The binder covered a face of a Sulfurovum plasmid stabilization protein formed by several strands, the edges of neighbouring helices and a lysine-rich loop. It was a nanobody (VHH) of 114 residues, numbered here sequentially along each chain rather than by an antibody scheme. All structures and effects described come from a prediction model, and real binding may differ.

Target sequence: MTIDKSSRYERDIKKLIKSHTLSREAIEATEQLFIKDPLSPSLRYHQIKCKKDKNRYSITVPNTQYRILITVIGSEAYFNTILNHKSYDRINKDC

Starting nanobody: QVQLVETGGGLVQPGGSLRLSCTASGFIVEGSWNTWYRQAPGKQRELVAVIWKGSGSPNYTDSVRGRFTISRDNTKNMVYLQMNSLKPEDTAVYYCNVEWSSSWGQGTQVTVSS

At the start, the binder's framework residues 44 to 47 lay along the target loop from Cys50 to Asn55. CDR1 and CDR2 met the strands around target Asp4 and Tyr78, while Trp100 of CDR3 sat beside target Leu69 and Ile91.

The first mutant, K53Y+N59Y, was far less likely to bind than the starting design, by the model. In CDR2, Lys53 had formed a salt bridge with target Glu10 and hydrogen bonds with Asp4 and Ser7, while Asn59 had bonded to target Glu76. The mutant could not be placed reliably, so neither tyrosine could be singled out.

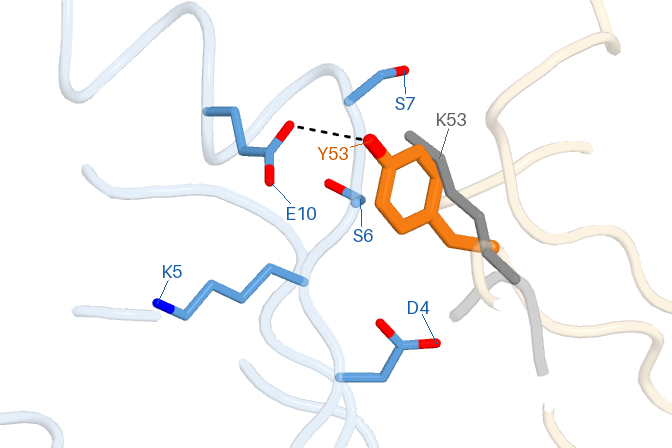
K53Y near target Asp4, Ser7 and Glu10, with the old side chain gray, the new one orange and target residues blue. The close-ups each come from a single predicted structure, whose polar contacts are dashed; the description keeps to bonds found in a majority of the models.

With K53R+W100F, predicted affinity decreased sharply. Arg53 kept the salt bridge to target Glu10 but exchanged the bonds to Asp4 and Ser7 for one to the Lys5 backbone. Phe100 preserved tryptophan's contacts with target Arg56, Leu69, Asn80 and Ile91 but, lacking a ring NH, lost its hydrogen bond to Asp53.

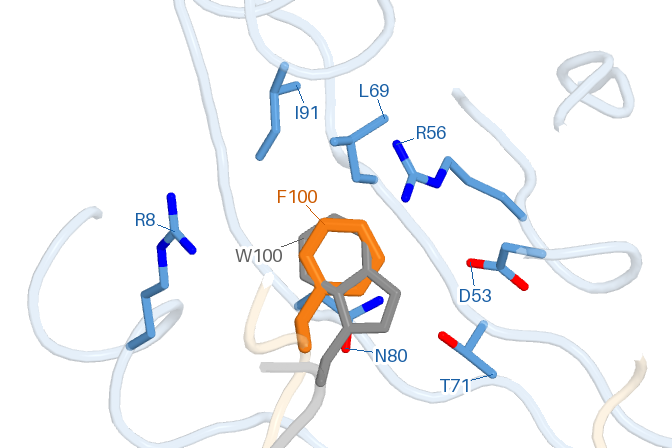
W100F among target Asp53, Arg56, Leu69, Asn80 and Ile91.

K53R+W100L also decreased predicted affinity. Arg53 again paired with target Glu10, while the smaller Leu100 reached only target Asn80. The contacts did not explain why this mutant suffered less than the phenylalanine version.

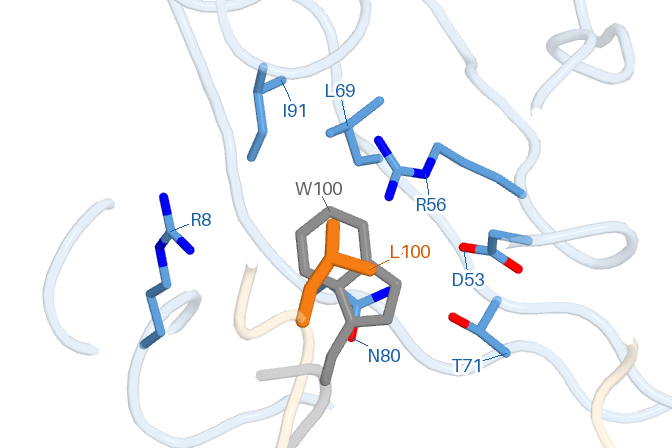
W100L near target Arg56, Leu69, Asn80 and Ile91.

G54A+W100D made binding much less likely in the model, which found no dependable placement. Binder Gly54 had bonded to target Asp4 through its backbone. Aspartate at position 100 may have been ill-suited to a partly hydrophobic site beside the target's own Asp53, though it was not tested alone.

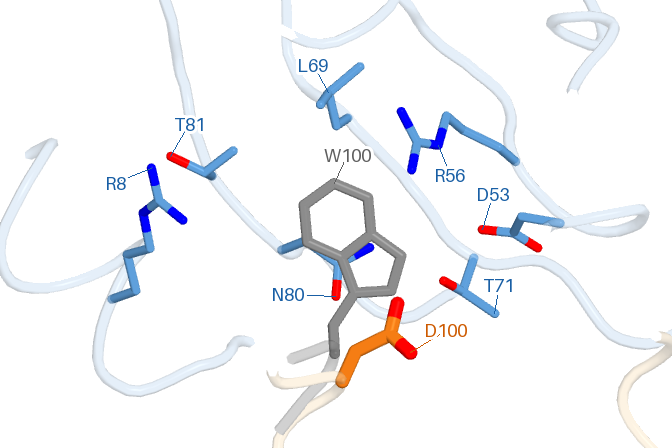
W100D near target Asp53, Arg56 and Leu69.

Predicted affinity fell with W33L+W52I. In CDR1, Leu33 kept tryptophan's contacts with target Tyr78 and Asn80 but lost Ser6. In CDR2, Ile52 still lay against target Asp4 and Tyr78 and added Lys5 and Ser6, but gave up Ile3 and the hydrogen bond to Glu76. A new bond from binder Asn59 to target Tyr78 apparently did not compensate.

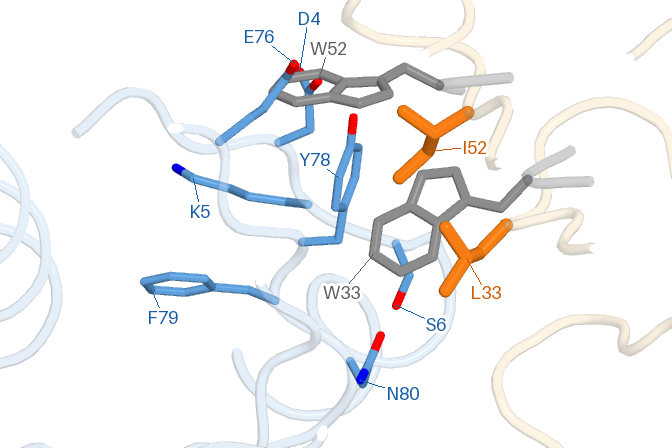
W52I and W33L near target Asp4, Glu76, Tyr78 and Asn80.

K53R+G54K increased predicted affinity and became the best design so far. Arg53 held on to target Asp4 and Glu10, bonded to the Lys5 backbone, and lay along Ser6, Ser7 and Tyr78. Lys54 kept glycine's backbone bond to target Asp4 and now rested against that residue too. Positive side chains plausibly suited this acidic patch, but the gain belonged to the pair, and both were carried forward.

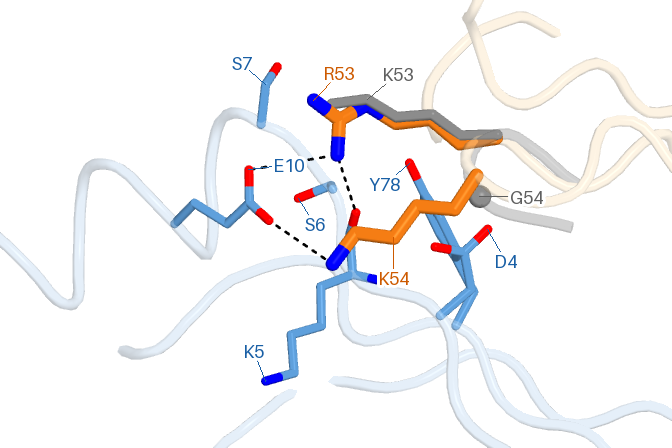
K53R and G54K beside target Asp4, Lys5, Ser7, Glu10 and Tyr78.

Adding N59Q+E99L brought a steep decrease in predicted affinity. Binder Asn59 had been hydrogen-bonded to target Glu76, and Glu99 of CDR3 to target Tyr78. Glutamine is longer than asparagine and leucine has no polar group, so either might have disturbed these bonds, but the modelled complex was too uncertain to tell.

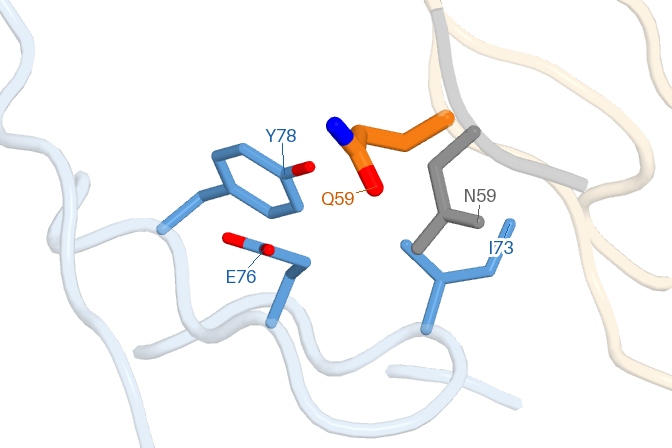
N59Q near target Ile73, Glu76 and Tyr78.

R53Y left the nanobody less likely to bind, by the model. Tyr53 only grazed target Lys5, Ser7 and Glu10, and arginine's salt bridge and hydrogen bonds were gone. The loss seemed to spread along CDR2, as Trp52 let go of target Glu76 and Lys54 lost its bond to target Asp4.

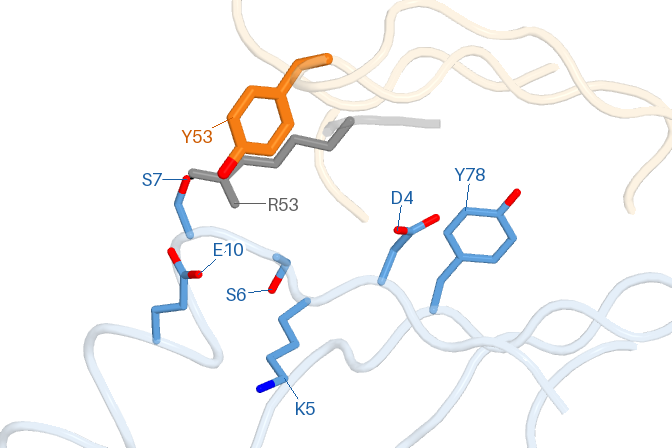
R53Y near target Lys5, Ser7 and Glu10.

With W33Y, predicted affinity increased, and this mutant took over as the best design so far. Trp33 had by now been touching target Thr71 and Tyr78, whereas Tyr33 touched only Tyr78. The smaller ring may have fitted more comfortably, but its contacts alone did not account for the gain.

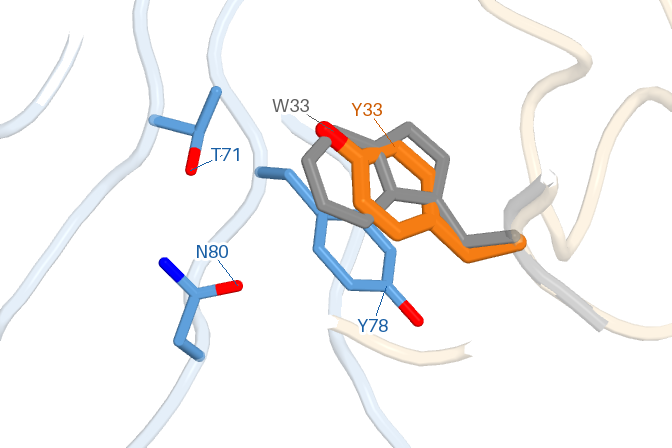
W33Y beside target Thr71, Tyr78 and Asn80.

The model judged W52G+K54D less likely to bind. Trp52 had covered target Asp4, Ile73, Glu76, Ala77 and Tyr78, and Lys54 had by this stage gained a salt bridge to target Glu10. Neither replacement made a lasting contact, and binder Arg53 and Glu99 both lost their hold on target Tyr78. Removing a large ring and putting a negative charge near acidic residues could each have contributed.

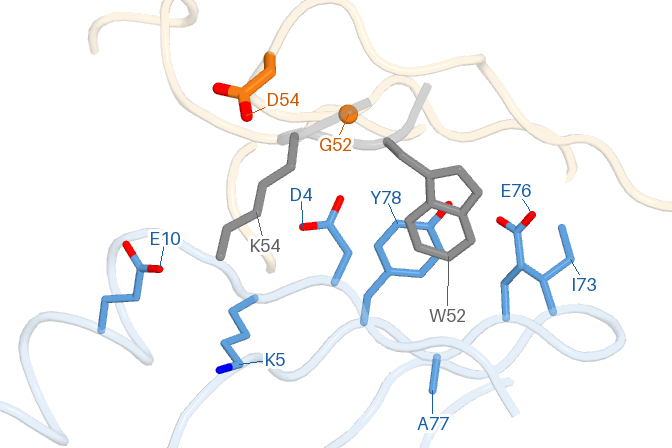
W52G and K54D near target Asp4, Glu10, Glu76 and Tyr78.

Y33K+R53K decreased predicted affinity greatly. Lys33 still touched target Tyr78, though without an aromatic ring. Lys53 bonded to target Asp4 and Ser7 but lacked arginine's links to Lys5 and Glu10, and binder Leu47 and Thr61 came away from target Ile73. Since Lys53 had reached Glu10 in the starting design, its shorter length was probably not the whole explanation.

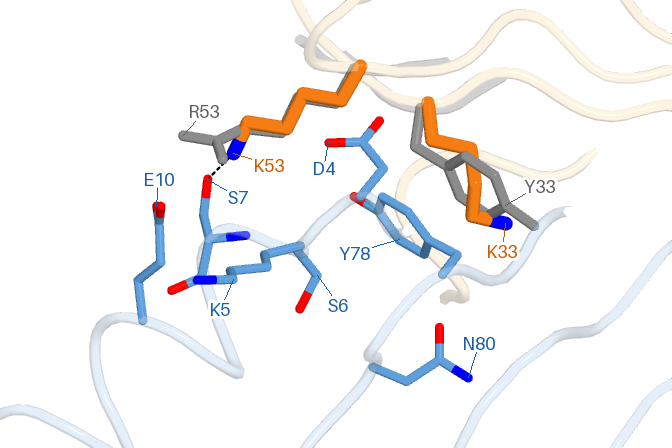
R53K and Y33K near target Asp4, Ser7, Glu10 and Tyr78.

R53L lowered predicted affinity. Leucine, with neither charge nor side-chain hydrogen bonds to offer, kept none of arginine's contacts consistently. Binder Ser32 picked up target Ser6 and Ser7, but Trp52 slipped off target Ile73 and Glu76, again suggesting that Arg53 helped position its neighbour.

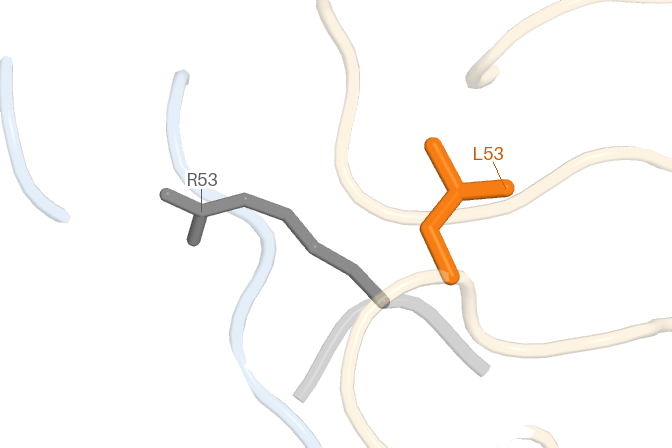
R53L, with the old binder laid onto the new pose and no target residue close enough to be drawn.

With W100H, binding became less likely in the model. His100 kept the hydrogen bond to target Asp53 and the contact with Asn80, but lost Arg56, Leu69 and Ile91. This single mutation suggested that the bond could not stand in for the breadth of the indole ring.

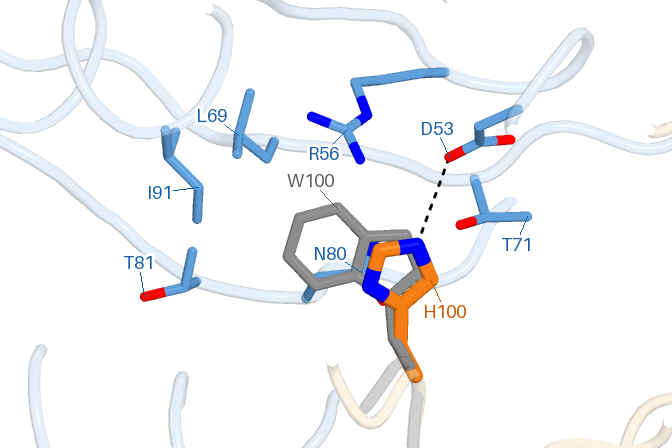
W100H among target Asp53, Arg56, Leu69, Asn80 and Ile91.

K54S left predicted affinity essentially unchanged and was not carried forward. Ser54 lost lysine's salt bridge to target Glu10, but kept the backbone bond to Asp4 and hydrogen-bonded to that residue through its side chain. A positive charge thus appeared dispensable here.

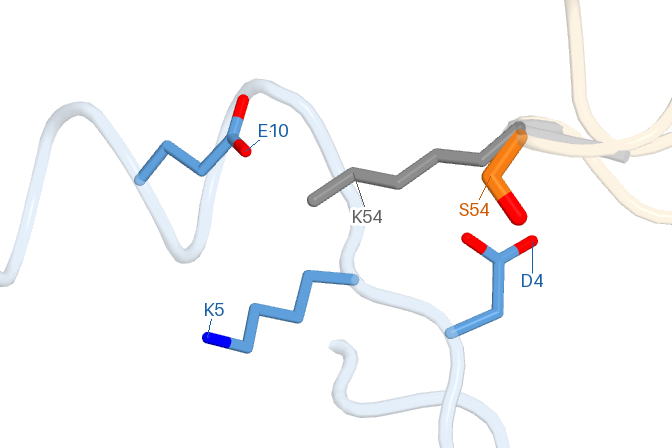
K54S beside target Asp4, Lys5 and Glu10.

Predicted affinity decreased with W100Q. Like histidine, Gln100 bonded to target Asp53 and touched Asn80 without covering Arg56, Leu69 or Ile91. Of the residues tried at this position, only tryptophan supplied both the bond and the broad contact, which may be why it fared best.

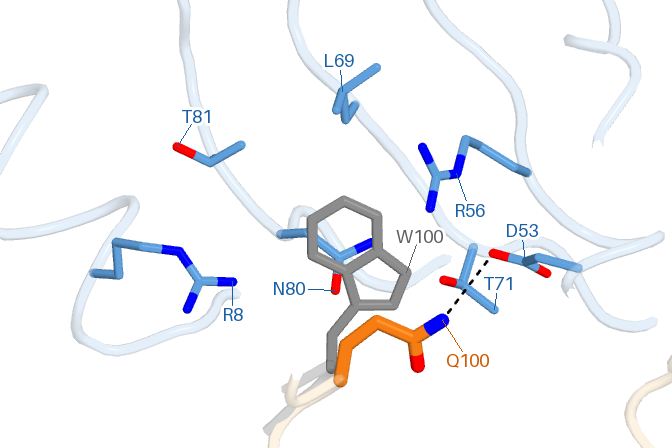
W100Q near target Asp53, Arg56, Leu69 and Asn80.

R53Y, now made alongside Tyr33, was again less likely to bind by the model. This time Tyr53 hydrogen-bonded to target Lys5 and Ser7, but it lacked arginine's links to Asp4 and Glu10. Binder Tyr33 also left target Tyr78, and Trp52 lost its bond to target Glu76. Neutral hydrogen bonds apparently could not replace the charged side chain.

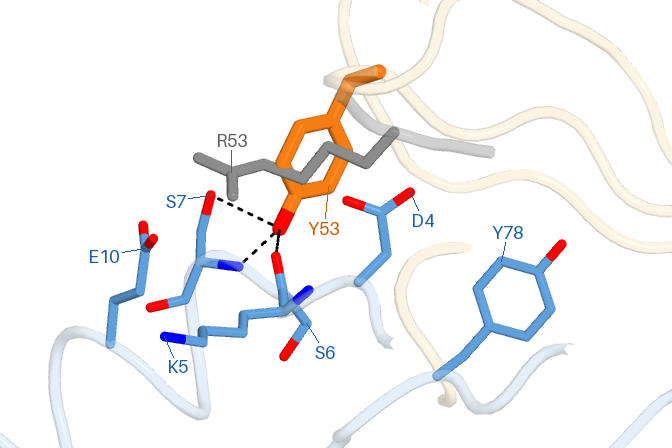
R53Y near target Asp4, Lys5, Ser7, Glu10 and Tyr78.

The best design overall carried W33Y+K53R+G54K. Its modelled interface was confident, and it was predicted to be far more likely to bind than the starting nanobody.

Final nanobody: QVQLVETGGGLVQPGGSLRLSCTASGFIVEGSYNTWYRQAPGKQRELVAVIWRKSGSPNYTDSVRGRFTISRDNTKNMVYLQMNSLKPEDTAVYYCNVEWSSSWGQGTQVTVSS

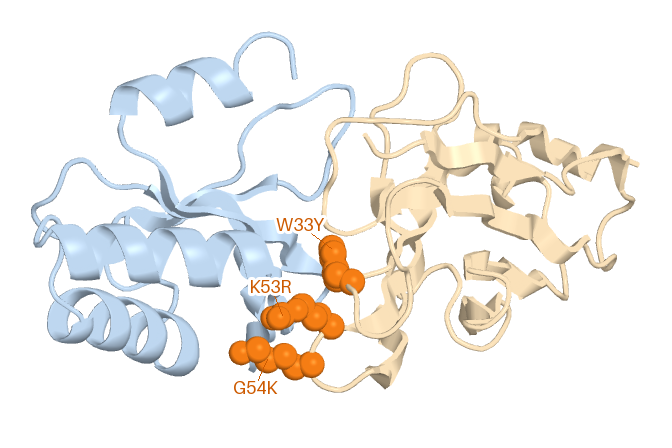
The final complex, with the target pale blue, the binder pale orange and the side chains that differ from the start as orange spheres.

For this target, the predictions favor a long, positive side chain at binder position 53, with arginine spanning target Asp4 to Glu10. They favor tryptophan at 52, against target Glu76 and Tyr78, and at 100, bonding to target Asp53 while covering Arg56, Leu69 and Ile91. Position 33 did best with tyrosine beside target Tyr78, and position 54 accepted lysine or serine with its backbone bonded to target Asp4. Framework residues 44 to 47, never varied, held the target's lysine-rich loop, while Asn59 and Glu99 supplied hydrogen bonds whose separate worth was not tested.

The predictions argue against leucine or tyrosine at 53 and smaller side chains at 100. On the weaker evidence of paired mutations, they also discourage shrinking Trp52, putting leucine or lysine at 33, and placing aspartate at 54.